Shaping a nanobody for arylmalonate decarboxylase

This site on arylmalonate decarboxylase from Thermoplasmatales mixes nonpolar side chains with charged groups and loop backbone. A binder has to cover the greasy parts while giving any polar group it buries a partner in place of water. Here the binder is a nanobody, with both chains numbered sequentially rather than by an antibody scheme. Every structure and outcome is computed, not measured.

Target: MIRIGLIIPANNAAIEYDLYNMPHYDMSFHFTRMRSTGGCEPRDVKQFKRDLNNAFKMLEWSDIIVYGRTYGTHKNMDSIIEILKNPIIPEIAVKNFLNDNNYRSVFIGTPYIYERAKKESEFFNDYNVTGFFYMNKIYGIDISNTKPDEILSMLDENSDKIKDADAIYIACTALSTSNILNRIRDEFNRPVISENSAILYGIERALDININIPGL

Starting nanobody: QVQLQESGGGLVQPGGSLRLSCAASGFTFSTYMMSWVRQAPGEGREWVSAINPITGTTYYADSVKGRFTIARDNVKNTLYLLMDSLKSDDTAVYYCARSPAYSIKLELFHIWGQGTQVTVSS

In silico complex, binder last:
């Protein structure tokens, strides 16, 4: 039994389902929730660090720690890595997936408003981002209620930009994709990785195992 | 084939210095967390040091903090351990290991080198 401790957004109502709906080997997932104060980055960095350390203490019996959030990663990545003692971070796992396969171009789908989707695209500036979509969702529960057909429709509307990409990345741990990852891969003939399947990819790399992750 | 090969061990006097190297091949070295682990005669393995591939942040066991320095060269795919102020307690076989990005728990380490002997003796 390998115990995975995850720090997730307070209003994420999808990640538990997604992780258990994919192959999870001999793993158990254990979740601790953290609030955010809005936006992509903490305004009070000292309070953020205290809250993060408290969340870590609740999970430090875990074999593997996952920072299952994008909050704070663009400006506070070093603090997250230091406090959590080298966690799996989904956005980094996506980059590792791209690098390991020599994928140099990527299409990005997000549930976010435009400004946040643009910042996620910019986080991947080391790659050729062929395009991105956004769905104008703000709250985690609304993101978690996104239906698979909404995601598929946005991908279909961007098929030309996806043809130019080596891979598809679907952002946000609150966006459930586990049921459609294989369908997306097959329809577009491109590997597809979500932040939630990227968590499994990070574990796969760490343990040198094959999880048979859908979409890849 | 993923491989790790340590070198640079030997016999050294107390207070002396040694530099260990670990040559890596068969994987994208620059994206993995790497660790040094040691095993003294008749004892279990002890984690010694690690270095994060993203930030370059270094970690040390309390027993070696201030005396040992871990470093990596991503161009040469080589991990290093600079050992200063060596003590008899440092006598061990030193292993290079590919570690999980977030864990120093040795039961989770699956890719190891063969080890290099360090002996600290007057």
């Amino acid at each position: 039994m390998i115990r995975i401790g995850l720090i997730i957004p307070a209003n994420n109502a999808a990640i538990e389902y997604d992780l258990y709906n994919m192959p999870h080997y001999d793993m158990s997932f254990h979740f601790t929730r953290m609030r955010s104060t809005g936006g992509c980055e903490p305004r009070d960095v000292k309070q953020f660090k205290r809250d993060l350390n408290n969340a870590f203490k609740m999970l430090e019996w875990s074999d593997i720690i996952v920072y299952g959030r994008t909050y704070g990663t663009h400006k506070n990545m070093d603090s997250i890595i230091e406090i959590l003692k080298n966690p799996i971070i989904p956005e980094i796992a996506v980059k590792n997936f791209l690098n390991d396969n020599n994928y140099r171009s990527v299409f990005i789908g997000t549930p976010y408003i435009y400004e946040r989707a643009k910042k996620e695209s910019e986080f991947f500036n080391d790659y050729n981002v062929t395009g991105f979509f956004y769905m104008n969702k703000i709250y985690g529960i609304d993101i978690s209620n996104t239906k698979p057909d909404e995601i598929l429709s946005m991908l279909d509307e961007n098929s030309d930009k996806i043809k130019d990409a080596d891979a598809i990345y679907i952002a946000c741990t609150a966006l459930s994709t586990s049921n459609i990852l294989n369908r997306i891969r097959d329809e577009f003939n491109r590997p597809v990785i979500s932040e939630n399947s990227a968590i499994l990819y990070g574990i796969e790399r760490a343990l040198d195992i094959n999880i048979n992750i859908p979409g890849l | 084939q993923v491989q790790l090969q340590e070198s640079g061990g030997g016999l050294v006097q107390p207070g002396g210095s040694l530099r260990l190297s670990c040559a890596a091949s068969g994987f994208t070295f620059s994206t993995y967390m790497m660790s040094w682990v040691r095993q003294a005669p008749g004892e279990g393995r002890e984690w010694v040091s690690a270095i994060n591939p993203i930030t370059g942040t270094t970690y040390y066991a309390d027993s070696v903090k201030g005396r040992f320095t871990i470093a990596r060269d991503n161009v040469k795919n080589t991990l290093y351990l600079l050992m200063d102020s060596l003590k008899s307690d440092d006598t061990a076989v030193y292993y290079c290991a590919r570690s999980p990005a977030y864990s120093i728990k040795l039961e989770l380490f699956h890719i190891w080198g063969q080890g290099t002997q360090v002996t600290v003796s007057s």

Each design edits the best nanobody so far, called the reference, which begins as the starting sequence.

The binder with Y32D+K105H is predicted to underperform the reference by a wide margin. In the reference, Y32 in CDR1 rests against target R205, and K105 in CDR3 forms a salt bridge with target D63. The edits remove a ring and a dependable positive charge, and no reliable pose emerges. Either could be responsible, and both are dropped.

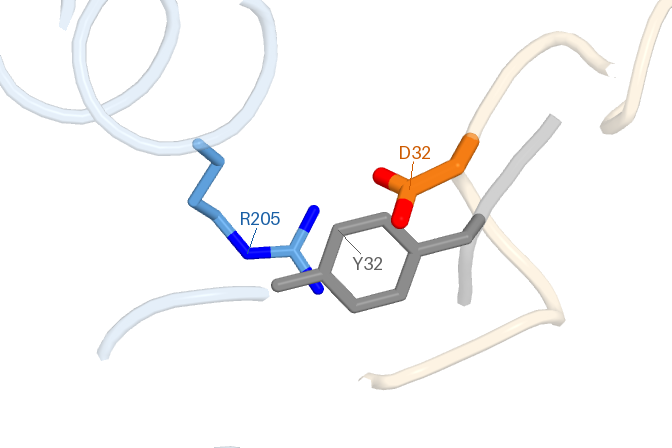
Y32D beside target R205, with the old side chain gray, the new one orange and the target blue. Each close-up shows one of several predicted models, with close polar atoms joined by dashes; only those that persist from model to model count as bonds in the text.

With P53D+H110K, the binder is a stronger predicted hit and becomes the reference. In CDR2, P53 has no consistent contact, whereas D53 grazes target N86. In CDR3, H110 lies against target L207, while K110 only brushes L207 and D208. Attraction to that aspartate may help, but such light contacts do not clearly explain the gain.

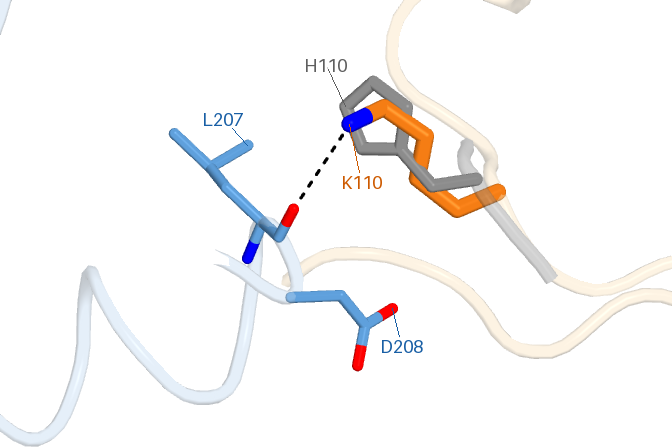
H110K with target L207 and D208.

T31P probably makes a much worse binder and is discarded. T31 in CDR1 hydrogen-bonds to target R205, and the proline variant cannot be placed with confidence. Proline removes the hydroxyl and constrains the backbone, either of which could spoil that interaction.

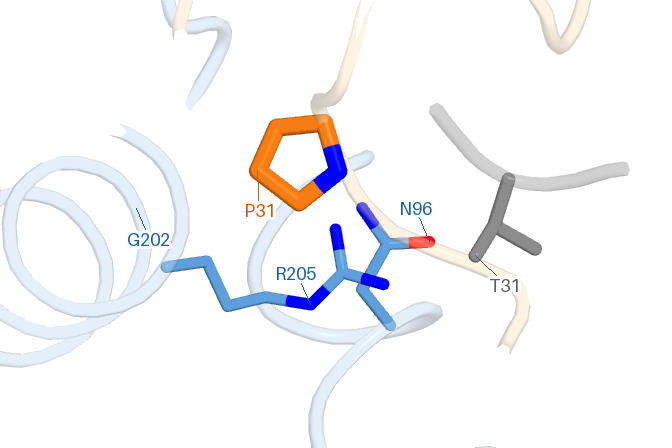
T31P laid onto the earlier design's pose, with target N96, G202 and R205.

Y59M amounts to a predicted setback, so tyrosine stays. This CDR2 residue hydrogen-bonds to the backbone of target I81 and leans on target K85. Methionine holds no lasting contact, and binder A101 also loses its backbone hydrogen bond to target N86. A flexible chain seems a poor substitute for the flat ring.

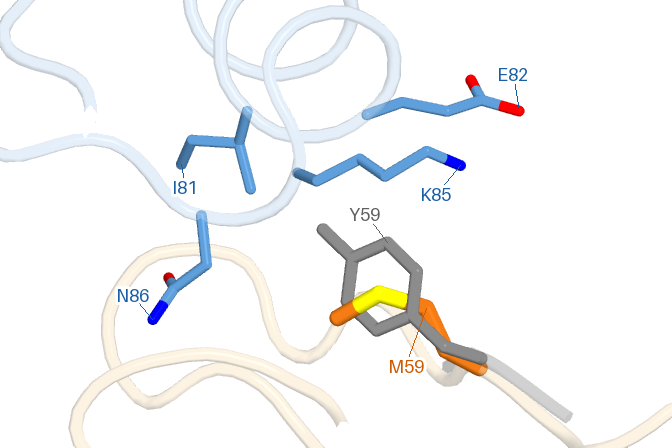
Y59M with target I81, E82, K85 and N86.

T31D, placed in the reference, shifts predicted binding sharply for the worse and is rejected. Aspartate looks like a natural partner for target R205, yet giving up threonine's hydrogen bond leaves no trustworthy pose. Threonine's shape may matter more than charge pairing, and nearby target D100 could repel an acid.

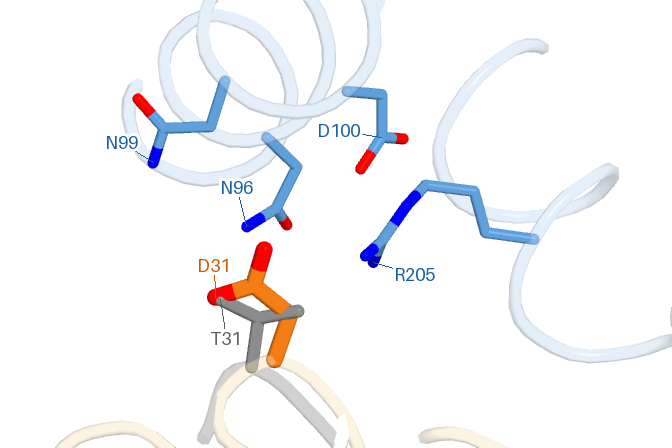
T31D with target N96, N99, D100 and R205.

What Y102N+I111L does to modelled binding is weaken it, so neither CDR3 edit is kept. Y102 nestles against target F56, I64, I65 and K85 and hydrogen-bonds to the backbone of E60. Asparagine finds new hydrogen bonds to target backbone but gives up F56, I64 and E60. Binder L111 loses isoleucine's faint contact with target D208, while binder A101 and K105 lose contacts with target N86 and D63, respectively. The missing ring is a plausible cause, though it is not tested alone.

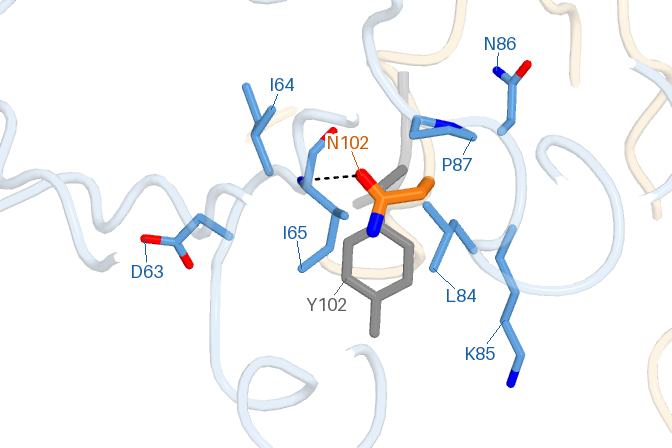
Y102N with target D63, I64, I65, K85 and N86 among its neighbours.

The binder with P100G is predicted to outbind the reference and replaces it. Proline in CDR3 sits against target A206, whereas glycine makes a backbone hydrogen bond to target N86. CDR2 adjusts too: N52 switches its hydrogen bond from target N86 to the K85 backbone, and I54 picks up target M77. Some packing is lost elsewhere, but a freer loop apparently seats better overall.

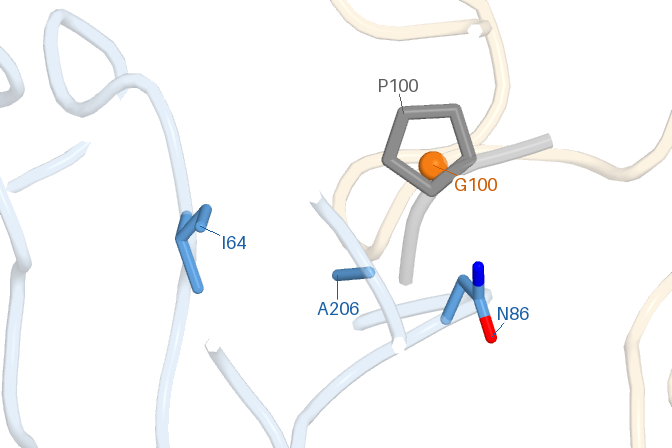
P100G with target I64, N86 and A206.

With T55Y+G100K, the binder is a far weaker predicted hit, and the reference stands. T55 in CDR2 fits against target M77 and I81, and binder G100 bonds to target N86. Enlarging both leaves no convincing pose, perhaps through crowding at one position or both.

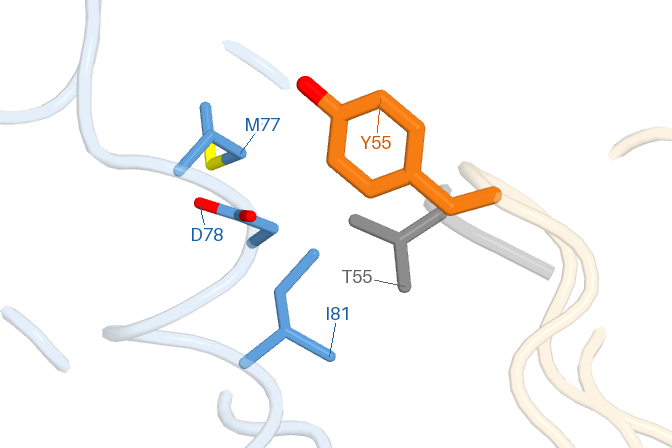
T55Y with target M77, D78 and I81.

T31N is expected to make a much poorer binder and is set aside. Threonine now hydrogen-bonds to target R205 through both backbone and side chain, while asparagine yields no dependable pose. Taken with proline and aspartate, this suggests that the position needs threonine's particular geometry and that polarity alone is insufficient.

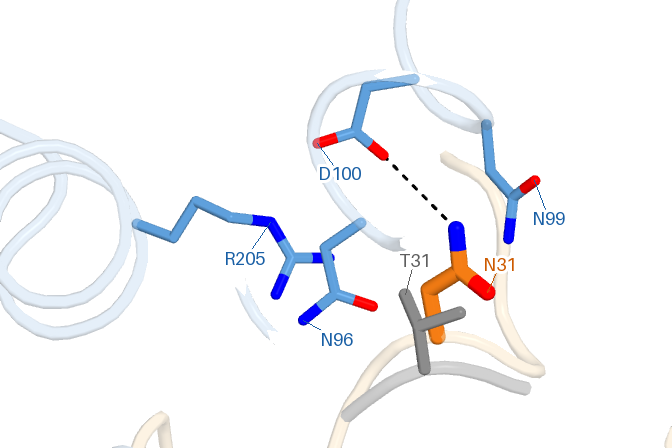
T31N with target N96, N99, D100 and R205.

A101G comes out as a predicted improvement and is carried forward. This CDR3 position keeps its backbone hydrogen bond to target N86 but loses contact with target I88, while binder Y102 gains packing against target E60 and S62. A second glycine may let the tyrosine settle more snugly.

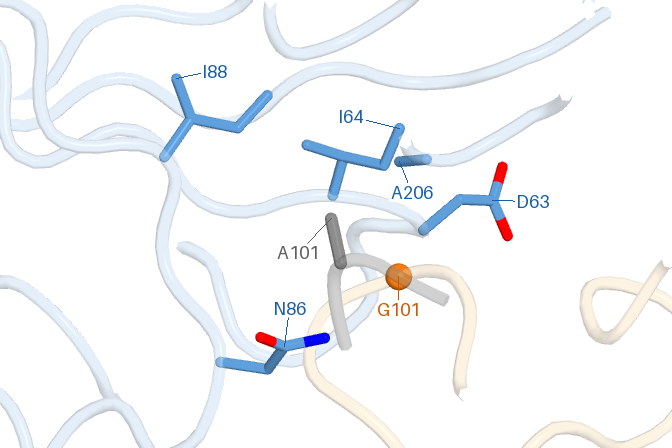
A101G with target D63, I64, N86, I88 and A206.

M33L, introduced into the reference, shifts computed binding unfavorably and is dropped. Both side chains contact target N86 from CDR1, so the losses lie elsewhere. Binder N52 and Y102 lose their hydrogen bonds to the backbones of target K85 and E60, and binder T55 leaves target M77. Branched leucine may nudge the neighbouring loops out of place.

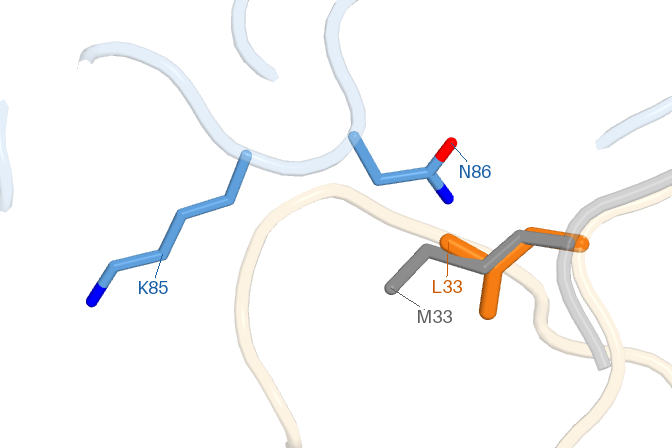
M33L with target K85 and N86.

The predicted effect of R98H is to weaken binding greatly, so arginine stays. At the base of CDR3, R98 only skims target R205 and D208, yet histidine leaves the pose unresolved. Those slight contacts hardly explain so large a loss, although arginine's reach and charge near D208 may matter.

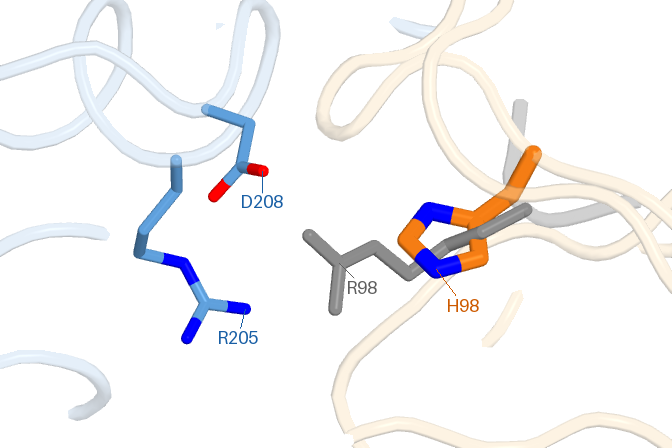
R98H laid onto the earlier design's pose, with target R205 and D208.

The binder with T28N is expected to outbind the reference and takes its place. T28 in CDR1 just reaches target D100, and asparagine lightly touches both N99 and D100. An amide suits this polar edge, though the contacts change too little to establish a cause.

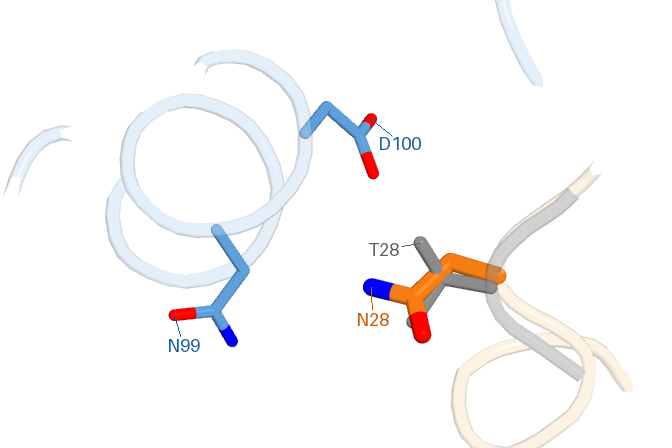
T28N with target N99 and D100.

L108K gives a much weaker predicted hit and is not kept. L108 in CDR3 lies against target D63 and L207, and with lysine no credible pose is found. Despite the nearby acid, the spot seems to prefer a nonpolar side chain, perhaps because burying a charge beside L207 is costly.

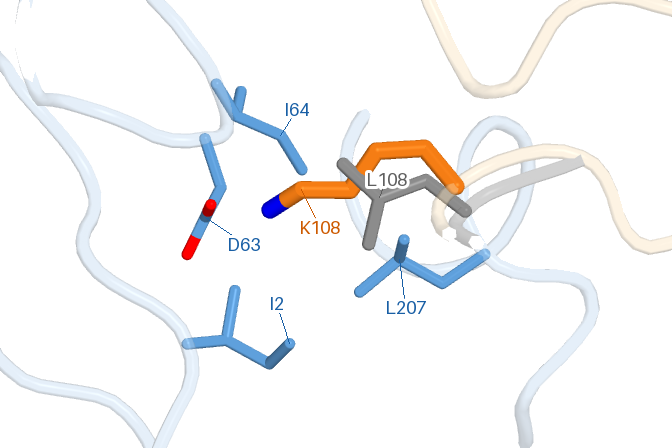
L108K laid onto the earlier design's pose, with target I2, D63, I64 and L207.

Y59W+I111R is predicted to make a better binder, and both edits are kept. W59 trades tyrosine's hydrogen bond to target I81 for packing against it and retains target K85. R111 turns a glancing contact with target D208 into a salt bridge. Both changes make chemical sense, but their contributions cannot be separated.

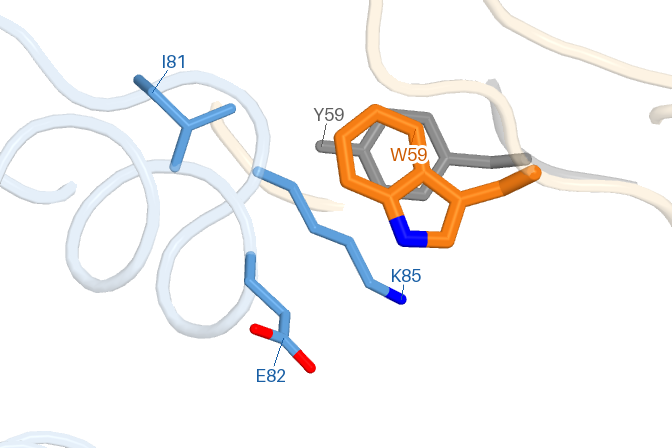
Y59W with target I81, E82 and K85.

The best design is therefore T28N+P53D+Y59W+P100G+A101G+H110K+I111R. It is predicted to bind far better than the start, with a confidently modelled interface.

Final nanobody: QVQLQESGGGLVQPGGSLRLSCAASGFNFSTYMMSWVRQAPGEGREWVSAINDITGTTWYADSVKGRFTIARDNVKNTLYLLMDSLKSDDTAVYYCARSGGYSIKLELFKRWGQGTQVTVSS

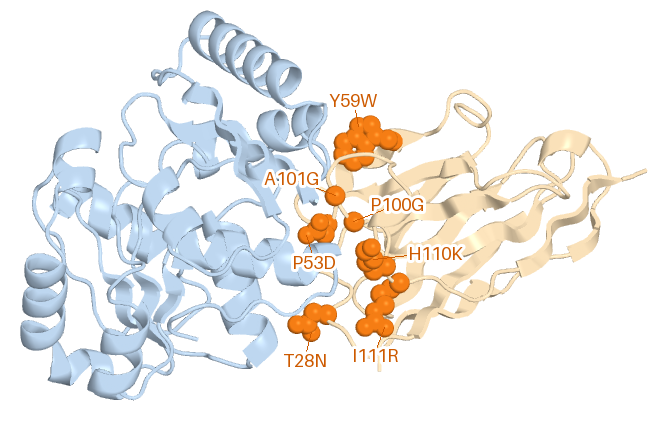
The final complex, with the target pale blue, the binder pale orange and side chains that differ from the start as orange spheres.

For this target, the predictions favor a CDR3 with glycines at 100 and 101, offering backbone to target N86, followed by a tyrosine at 102 against target F56, I64 and I65. They favor positive charge around target D208, supplied by binder R98, K110 and R111, alongside a nonpolar leucine at 108. In CDR1 they prefer threonine at 31 for target R205, unbranched methionine at 33, and asparagine at 28, which ends up hydrogen-bonded to target D100. In CDR2, I54 and T55 cover target M77, and an aromatic ring at 59 appears to suit target I81 and K85.

The clearest things to avoid are replacing binder T31, swapping R98 for histidine and putting lysine at 108. Losing binder Y32, Y102 or K105, or adding bulk at 55 or 100, also looks risky, though that evidence comes only from paired edits.